# Antibody variants against a DsbD N-terminal domain-containing protein

This site mixes aromatic rings, a proline and a methionine with several lysines and polar loop residues. A binder has to cover the nonpolar surface while leaving charged and hydrogen-bonding groups either paired or in water. The target is a thiol:disulfide interchange protein DsbD N-terminal domain-containing protein from Polyangiaceae, and the binder is an antibody Fv. All structures and outcomes here come from computation, not from experiment.

Target sequence: MNHAPSHWNRLSPLALAALTLAAAAGCTPSEAATPPAAEAESAAAPAKGPKVDTETYVMEMKPTKKYKAGQEDTVEVTLIPKAPYHINDKYPIKFKPTDPAPDGIKYTKAVLKKEDGAVDDKKAVFKVPFVAAKAGQAKVSGVLYMSVCSDANCIMDKQELEANVDVE

Starting design: VH: EVQLVESGAEVKKPGSSVKVSCKASGGTFSPGDISWVRQAPGQGLEWMGRINLYNGKTRYAQKFQGRVTITADESTSTAYMELSSLRSEDTAVYYCARGPPGDWFISLAYWGQGTTVTVSS VL: QSALTQPASVSGSLGQSVTISCTGTSSNIGAGFPVSWYQQHPGKAPNLMIYDDTRASGVSNRFSGSKSGNTASLTISGLQAEDEADYYCSSLDIETDTVFGGGTKLTVL

The predicted pose of the binder on its target:
Amino acid sequence: MNHAPSHWNRLSPLALAALTLAAAAGCTPSEAATPPAAEAESAAAPAKGPKVDTETYVMEMKPTKKYKAGQEDTVEVTLIPKAPYHINDKYPIKFKPTDPAPDGIKYTKAVLKKEDGAVDDKKAVFKVPFVAAKAGQAKVSGVLYMSVCSDANCIMDKQELEANVDVE
Amino acid sequence: EVQLVESGAEVKKPGSSVKVSCKASGGTFSPGDISWVRQAPGQGLEWMGRINLYNGKTRYAQKFQGRVTITADESTSTAYMELSSLRSEDTAVYYCARGPPGDWFISLAYWGQGTTVTVSS
Amino acid sequence: QSALTQPASVSGSLGQSVTISCTGTSSNIGAGFPVSWYQQHPGKAPNLMIYDDTRASGVSNRFSGSKSGNTASLTISGLQAEDEADYYCSSLDIETDTVFGGGTKLTVL
Repeated sequence: MNHAPSHWNRLSPLALAALTLAAAAGCTPSEAATPPAAEAESAAAPAKGPKVDTETYVMEMKPTKKYKAGQEDTVEVTLIPKAPYHINDKYPIKFKPTDPAPDGIKYTKAVLKKEDGAVDDKKAVFKVPFVAAKAGQAKVSGVLYMSVCSDANCIMDKQELEANVDVE
Repeated sequence: EVQLVESGAEVKKPGSSVKVSCKASGGTFSPGDISWVRQAPGQGLEWMGRINLYNGKTRYAQKFQGRVTITADESTSTAYMELSSLRSEDTAVYYCARGPPGDWFISLAYWGQGTTVTVSS
Repeated sequence: QSALTQPASVSGSLGQSVTISCTGTSSNIGAGFPVSWYQQHPGKAPNLMIYDDTRASGVSNRFSGSKSGNTASLTISGLQAEDEADYYCSSLDIETDTVFGGGTKLTVL
């Protein structure tokens, strides 16, 4: 295990001591205020997409068909842990569709909980109900709150997922 | 059995910093989380933050954000908590704690003996 | 101030039962996160008694935990003198991570 936490916490402020002479323009704001490496929560806010693939799990939102305007149907959200991780059965897994919903989309459940999905130690599947008002492309999105564990540790995450759906 | 042994008591002046150590023995140091919890005299338990020993990521209570730094050194099986800009209300016993391997971090089964930090002018 | 609300004190006679409540919100206990209970004797570190509905290793079956909605409860039956201590509940909050209750002093009469 080459994860030396000190590497992340040993940012030297002295690397910035290089005087930016050509910079006579606007350089004071950045020099003294160079933020410390407070990487907690902000480091986990990557791209909005249909798929999030990490070292410990894969999570994906998938349209299952061409949808019909005005008809309630579902998009599928999955979570698959990577070995040796499994879904933490003590964590109240949930999917929250985006609130407020974007124009042209209506979500008919505000929250999907464990009992609303098919969840075991190897996979979670949520069928997220929605109605698209118009033909064309629309976006469906939300946040999955989850935890996966190995024999040695647990990871707790929340990840935003977004997928394009085709509506006819 | 996992044992957590903390560094000795400290007396500090307002405005200074303190760094408390927590050495693990008798079991596996990583992976898992180390949490820091403090208790002011006559008061309840207050969570300060945690570090995930697998990837080094930290979470801090909002009250301490910007003043607390939690680190770990796997080679010495030691975690550290540093609190800066000390005030008299930071006078407390500081505990490190952790759960069993593979359990998620809310079940703190193992506790250090506590480190008394006194901040006085 | 505590994210989880506990009574400041409870009391019971030897051999009787007491229940200590721990009330949170929809972002912690009400979200379904497990609740842990800790016992603390004066001058000592906290000791894990209950994790969700499971007793920690070596803990008497006189201790049991439950939760419903936003409220968790610790029940101690057959009270003994050594049960006199401070008791804290703890849970995870989806926004603020780990939270503790304010603590309850149990007096055994």

The prefixes H: and L: mark the binder's heavy and light chains, and residues without a prefix belong to the target. Numbering runs sequentially along each chain, not by an antibody scheme. Each trial modifies the reference, the best design so far, and is compared with it.

## Trial 1: H:Gly56 to Val and L:Gly32 to Ile

With H:Gly56 changed to Val and L:Gly32 to Ile, predicted affinity decreases, so the starting design remains the reference. H:Gly56 in CDR-H2 has no steady target contact, and L:Gly32 in CDR-L1 only grazes Lys90 and Pro92. The variant cannot be placed reliably on the target. Beta-branched residues may disallow a loop shape that glycine permits, but neither substitution is tested alone.

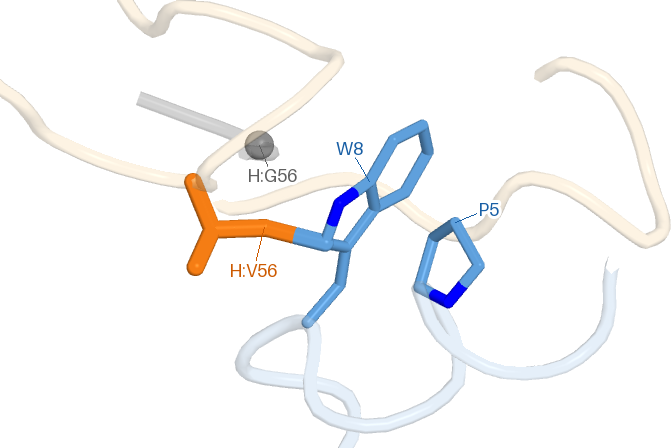
H:Gly56 to Val is shown with Pro5 and Trp8, with the old residue in gray, the new one in orange and target residues in blue. Each close-up shows one of several predicted models, with close polar atoms joined by dashes; some don't hold up in repeat predictions, and the text doesn't count them.

## Trial 2: L:Leu92 to Ile

The variant carrying L:Leu92 to Ile is predicted to bind far more tightly and becomes the reference. Both isomers pack from CDR-L3 against Met156, on a target strand. The pose shifts, and H:Tyr54 gains packing against Thr56. Moving the branch closer to the backbone may seat the antibody better around the methionine, although the unchanged local partner does little to explain so large an effect.

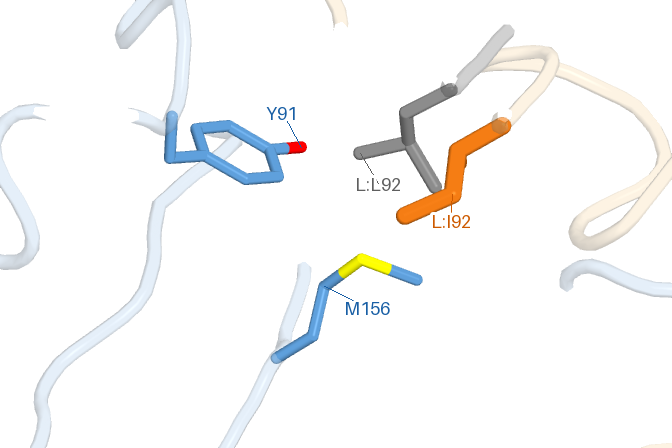
L:Leu92 to Ile is shown with Tyr91 and Met156.

## Trial 3: H:Tyr54 to Asp and H:Gly102 to Gln

Computed binding goes down sharply when H:Tyr54 becomes Asp and H:Gly102 becomes Gln. In CDR-H2, the tyrosine hydrogen-bonds to Glu55 and lies against Thr56, whereas the aspartate bonds to Tyr85 and contacts Asn153. In CDR-H3, the glycine makes backbone-to-backbone hydrogen bonds with Asp151 and Ala152; the glutamine bonds to and packs against Asp151 alone. The shifted pose adds a hydrogen bond from H:Asn52 to Asn153, which apparently cannot offset losing the ring, the backbone pairing or both. Neither substitution is kept.

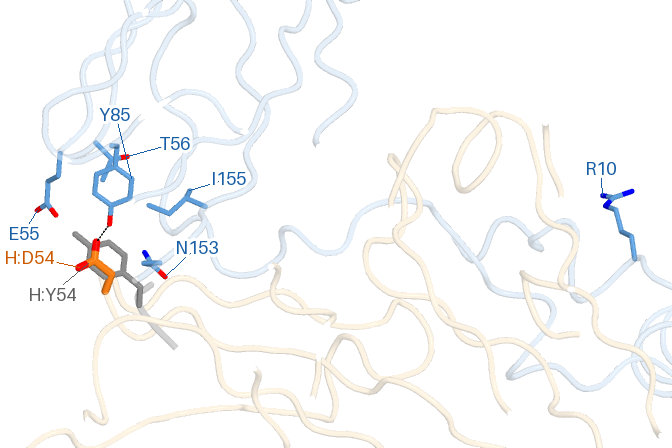
H:Tyr54 to Asp is shown with Glu55, Thr56, Tyr85 and Asn153.

## Trial 4: L:Phe33 to Ile and L:Thr96 to Tyr

Combining L:Phe33 to Ile with L:Thr96 to Tyr gives a design that is far inferior by the score. In the reference, L:Phe33 rests against Tyr91 and Pro92, loop residues whose rings suit an aromatic partner, while L:Thr96 has no lasting contact. No dependable complex emerges for the variant. Removing one ring or crowding in another could be responsible, and both substitutions are dropped.

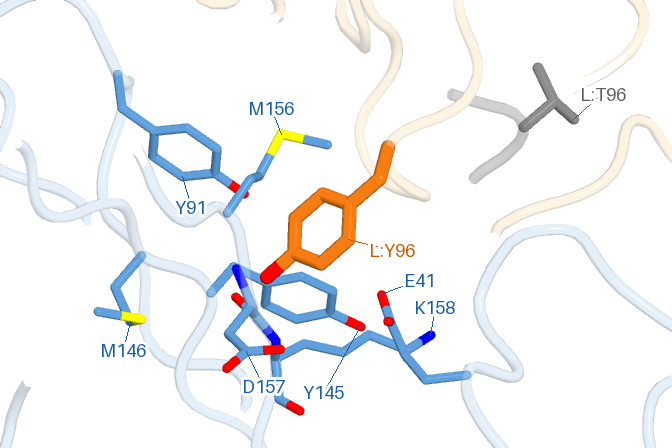
L:Thr96 to Tyr is overlaid on the reference pose, with Tyr145, Met156, Asp157 and Lys158.

## Trial 5: H:Pro31 to Leu and L:Thr96 to Met

The design with H:Pro31 to Leu and L:Thr96 to Met is expected to be a much weaker binder and is set aside. The CDR-H1 proline sits against Ala152, and the threonine has no steady partner. Leucine may loosen the loop and methionine may add unwanted bulk, but the variant's placement is too uncertain to tell.

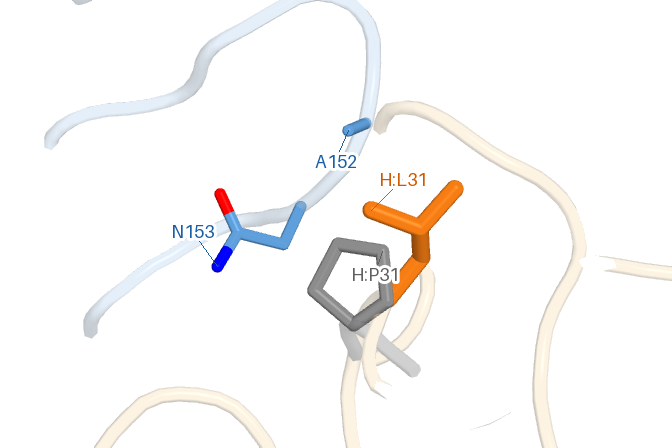
H:Pro31 to Leu is overlaid on the reference pose, with Ala152 and Asn153.

## Trial 6: L:Thr96 to Gln

Changing L:Thr96 to Gln decreases predicted affinity, so threonine stays. Unlike threonine, glutamine reaches Met156 and Asp157, and the altered pose also brings H:Ala72 against Trp8. These added contacts do not explain the loss. Every larger residue tried here belongs to an inferior variant, which suggests limited room, though only glutamine is tested alone.

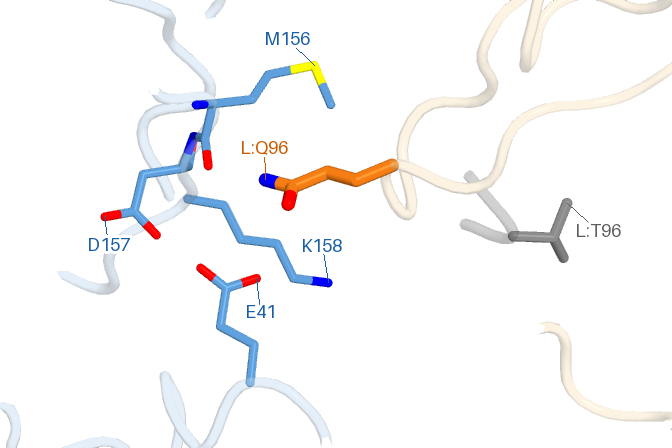
L:Thr96 to Gln is shown with Met156, Asp157 and Lys158, with the old binder overlaid on the new pose.

## Trial 7: L:Ala31 to Asp

Computed binding goes up with L:Ala31 to Asp, and this variant becomes the reference. The CDR-L1 alanine only brushes Pro92 and Lys94, while aspartate forms a salt bridge with Lys94. As the pose adjusts, L:Glu95 gains a salt bridge with Lys96 and L:Ile94 loses its packing against Lys94. Pairing carboxylates with these strand lysines plausibly outweighs the lost nonpolar contact.

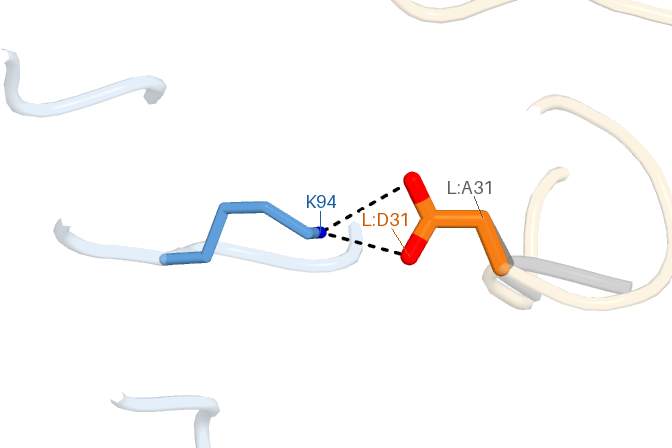
L:Ala31 to Asp is shown with Lys94.

## Trial 8: H:Pro31 to Lys

With H:Pro31 to Lys, the antibody is predicted to bind more weakly, and the reference stands. Proline packs against Ala152 and Asn153, and its backbone hydrogen-bonds to Asn153. Lysine retains only the Ala152 contact. The shifted pose brings L:Ile94 onto Lys94 and L:Glu95 onto Tyr145, but losing the hold on Asn153 seems to matter more.

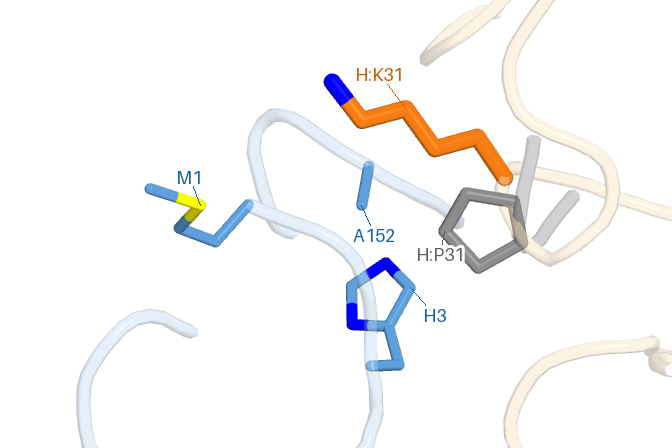
H:Pro31 to Lys is shown with Met1, His3 and Ala152, with the old binder overlaid on the new pose.

## Trial 9: H:Pro101 to Ser

The H:Pro101 to Ser variant is inferior by the score and is not kept. Either residue only skims Asp151 and Ala152, but its CDR-H3 neighbours lose contacts as the pose moves. H:Gly102 gives up its backbone hydrogen bond with Asp151, and H:Trp104 leaves Met156. Meanwhile the light chain gains packing against Pro92, Lys94 and Tyr145. Proline probably contributes indirectly, by holding its loop in shape.

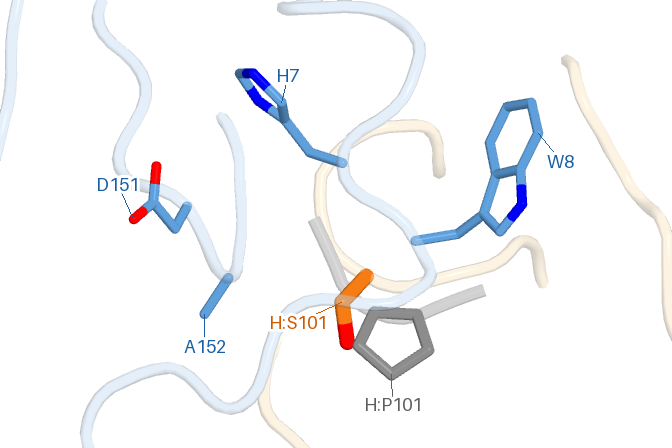
H:Pro101 to Ser is shown with Asp151 and Ala152, with the old binder overlaid on the new pose.

## Trial 10: H:Asn52 to Arg and L:Asp31 to Met

Predicted affinity decreases steeply for H:Asn52 to Arg together with L:Asp31 to Met, leaving the reference unchanged. There, H:Asn52 hydrogen-bonds to the backbone of Cys154, and L:Asp31 pairs with Lys94. Methionine cannot form that salt bridge, and arginine may be too long for the asparagine's place. Without a trustworthy model of the new complex, both explanations are tentative.

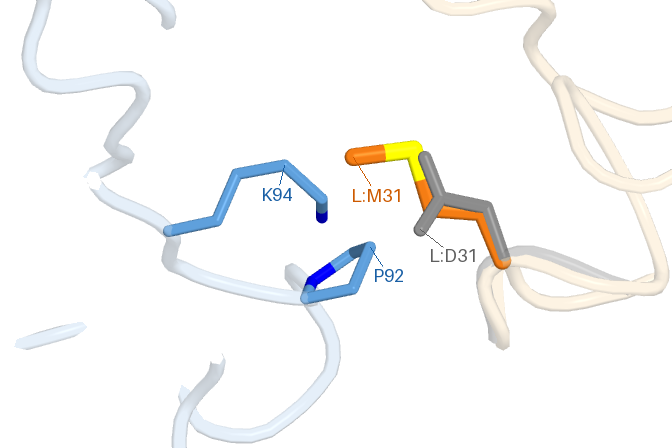
L:Asp31 to Met is overlaid on the reference pose, with Pro92 and Lys94.

## Trial 11: H:Pro31 to Lys and H:Asn52 to Asp

The variant pairing H:Pro31 to Lys with H:Asn52 to Asp is expected to be a stronger binder, and both substitutions enter the reference. Lysine again contacts only Ala152. In CDR-H2, aspartate trades the asparagine's bond to the Cys154 backbone for a hydrogen bond and packing with Asn153.

In the new pose, H:Gly32 pairs with the backbone of Ala152, and H:Tyr54 leaves Thr56 and gains Ala152. H:Gly102 loses its backbone bonds to Asp151 and Ala152. Because the lysine alone is inferior to the same reference, the aspartate accounts for the recovery, perhaps by restoring a hold on Asn153. Its effect without the lysine is untested.

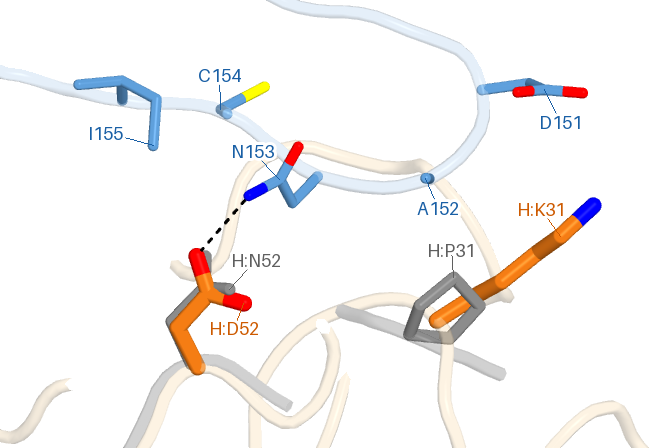
H:Pro31 to Lys and H:Asn52 to Asp are shown with Ala152, Asn153 and Cys154, with the old binder overlaid on the new pose.

## Trial 12: H:Trp104 to Met

Computed binding is essentially unchanged by H:Trp104 to Met, so the reference keeps tryptophan. The indole lies against Lys90, Tyr91, Cys154 and Met156, whereas methionine, in a shifted pose, makes only glancing contact with Asn88 and Cys154. The contacts do not explain why so much packing is dispensable.

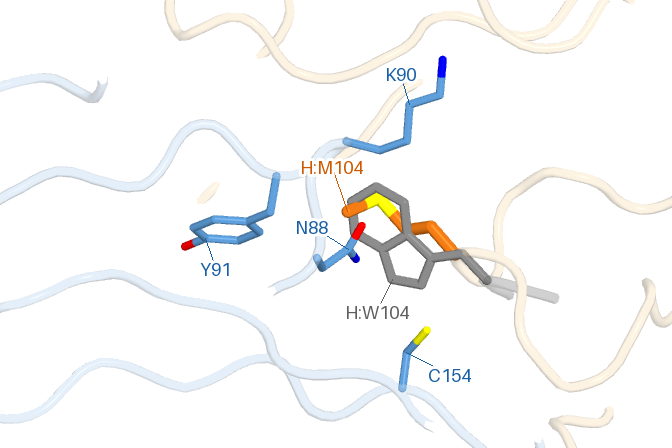
H:Trp104 to Met is shown with Asn88, Lys90, Tyr91 and Cys154, with the old binder overlaid on the new pose.

## Trial 13: H:Tyr54 to Gly and H:Lys57 to Tyr

After H:Tyr54 to Gly and H:Lys57 to Tyr, the design is predicted to bind far more weakly and is discarded. Glycine loses the ring's packing against Ala152 and Asn153. H:Lys57 and its replacement are both peripheral, grazing Trp8 and Ser42 respectively. The pose changes, restoring the H:Gly102 backbone bond to Ala152 but taking H:Trp104 off Met156. Losing H:Tyr54 is the likelier cause and would fit trial 3, although neither trial isolates it.

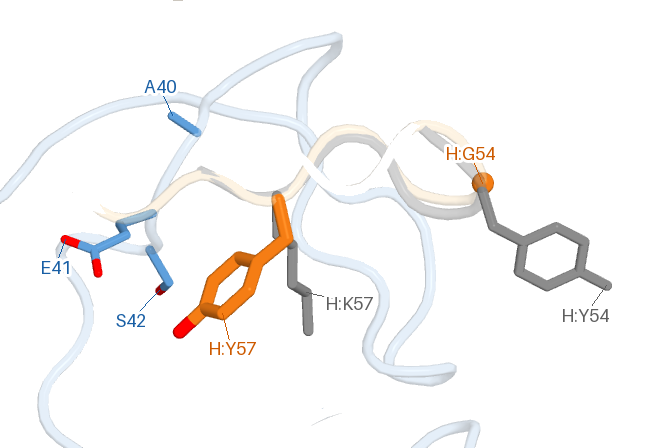
H:Lys57 to Tyr and H:Tyr54 to Gly are shown with Ala40, Glu41 and Ser42, with the old binder overlaid on the new pose.

## Trial 14: L:Phe33 to Leu

Computed binding goes down with L:Phe33 to Leu, and phenylalanine is retained. Both side chains meet Tyr91 and Pro92, but the pose moves. L:Ile94 gains Tyr91 and L:Glu95 hydrogen-bonds to Tyr145, while H:Trp104 loses Met156 and L:Asp52 loses its salt bridge with Lys90. A flat aromatic face may fit this loop better than a branched aliphatic group, consistent with the isoleucine variant in trial 4.

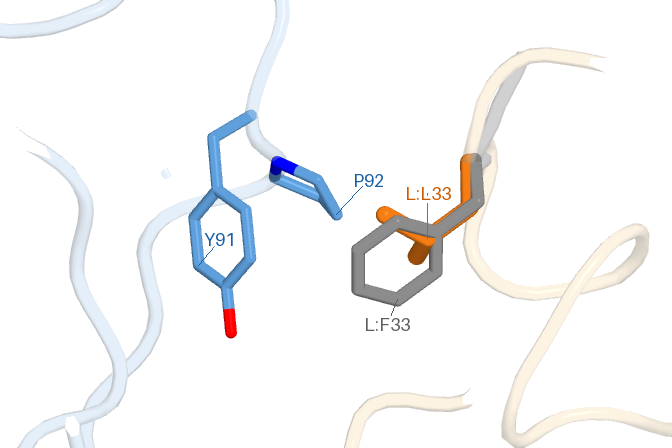
L:Phe33 to Leu is shown with Tyr91 and Pro92, with the old binder overlaid on the new pose.

## Trial 15: L:Asp31 to Trp and L:Pro34 to Ser

The combination of L:Asp31 to Trp and L:Pro34 to Ser is superior by the score and becomes the reference. In place of the salt bridge with Lys94, tryptophan spreads across Pro92, Lys94, Lys96 and Tyr145. It also hydrogen-bonds to the Pro92 backbone, while its own backbone bonds to Lys94. Serine loses the proline's faint contact with Lys90, and the shifted pose breaks the salt bridge between L:Asp52 and Lys90.

Lysines have long hydrocarbon stems, and covering them with an indole may repay the lost charge pairs. Serine could also help by relaxing CDR-L1, so the gain belongs to the pair.

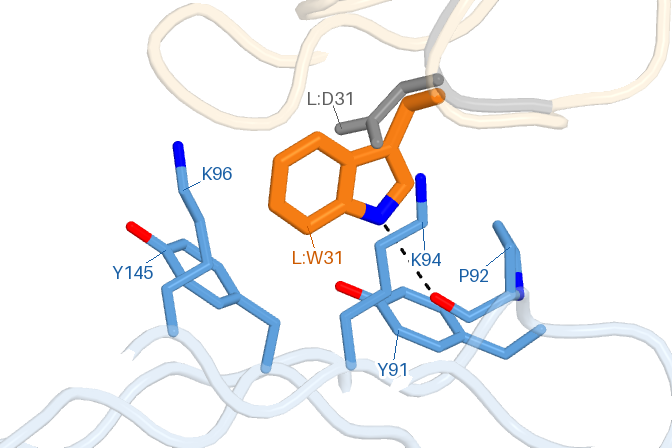
L:Asp31 to Trp is shown with Pro92, Lys94, Lys96 and Tyr145, with the old binder overlaid on the new pose.

## Trial 16: L:Gly30 to Trp and L:Trp31 to Leu

Changing L:Gly30 to Trp and L:Trp31 to Leu greatly decreases predicted affinity, and neither is kept. The glycine lightly touches Lys94, but its replacement finds no steady partner. In the altered pose, leucine packs against Lys94 and Lys113, without the hydrogen bonds or broad coverage of L:Trp31. An indole thus appears useful only where it faces the target.

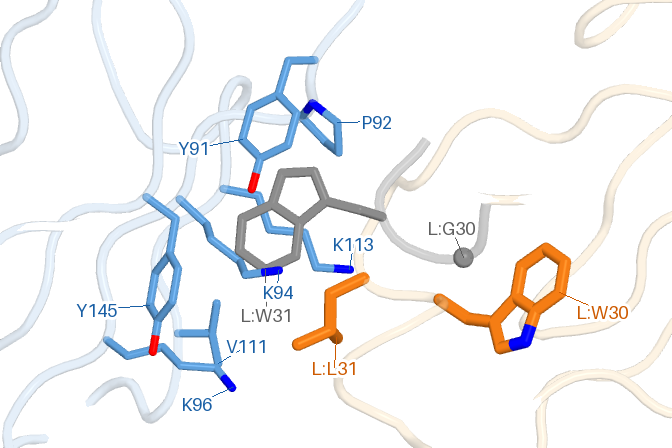
L:Trp31 to Leu and L:Gly30 to Trp are shown with Pro92, Lys94, Lys96, Lys113 and Tyr145.

## The resulting design and the target's preferences

The best design is that of trial 15, which is predicted to bind far more tightly than the start. It carries H:Pro31 to Lys, H:Asn52 to Asp, L:Ala31 to Trp, L:Pro34 to Ser and L:Leu92 to Ile.

Final design: VH: EVQLVESGAEVKKPGSSVKVSCKASGGTFSKGDISWVRQAPGQGLEWMGRIDLYNGKTRYAQKFQGRVTITADESTSTAYMELSSLRSEDTAVYYCARGPPGDWFISLAYWGQGTTVTVSS VL: QSALTQPASVSGSLGQSVTISCTGTSSNIGWGFSVSWYQQHPGKAPNLMIYDDTRASGVSNRFSGSKSGNTASLTISGLQAEDEADYYCSSIDIETDTVFGGGTKLTVL

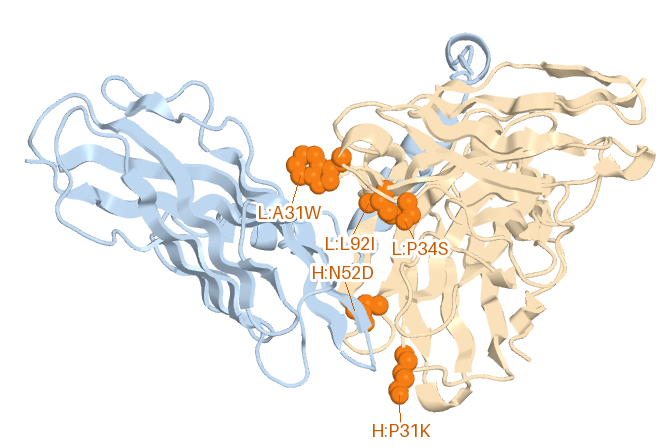
The whole final complex is shown with the target in pale blue, the binder in pale orange and side chains that differ from the start as orange spheres.

On the light chain, the predictions favor well-fitted aromatic and aliphatic side chains: L:Trp31 across Pro92, Lys94, Lys96 and Tyr145, L:Phe33 against Tyr91 and Pro92, and beta-branched L:Ile92 on Met156. On the heavy chain, they favor holding Ala152 and Asn153 with a short hydrogen-bond acceptor at H:Asp52, the ring of H:Tyr54 and the backbone of H:Gly32. The model also has H:Phe105 on Met156, L:Ile94 on Tyr145, and salt bridges from H:Asp103 to Lys90 and L:Glu95 to Lys158, though no trial varies these positions.

The predictions argue against aliphatic replacements for L:Phe33, larger residues at L:Thr96, serine at H:Pro101 and, less certainly, removing the H:Tyr54 ring or putting branched residues at both H:Gly56 and L:Gly32. Extra contacts alone are a poor guide here, since a substitution often moves the pose and changes what the other loops can reach.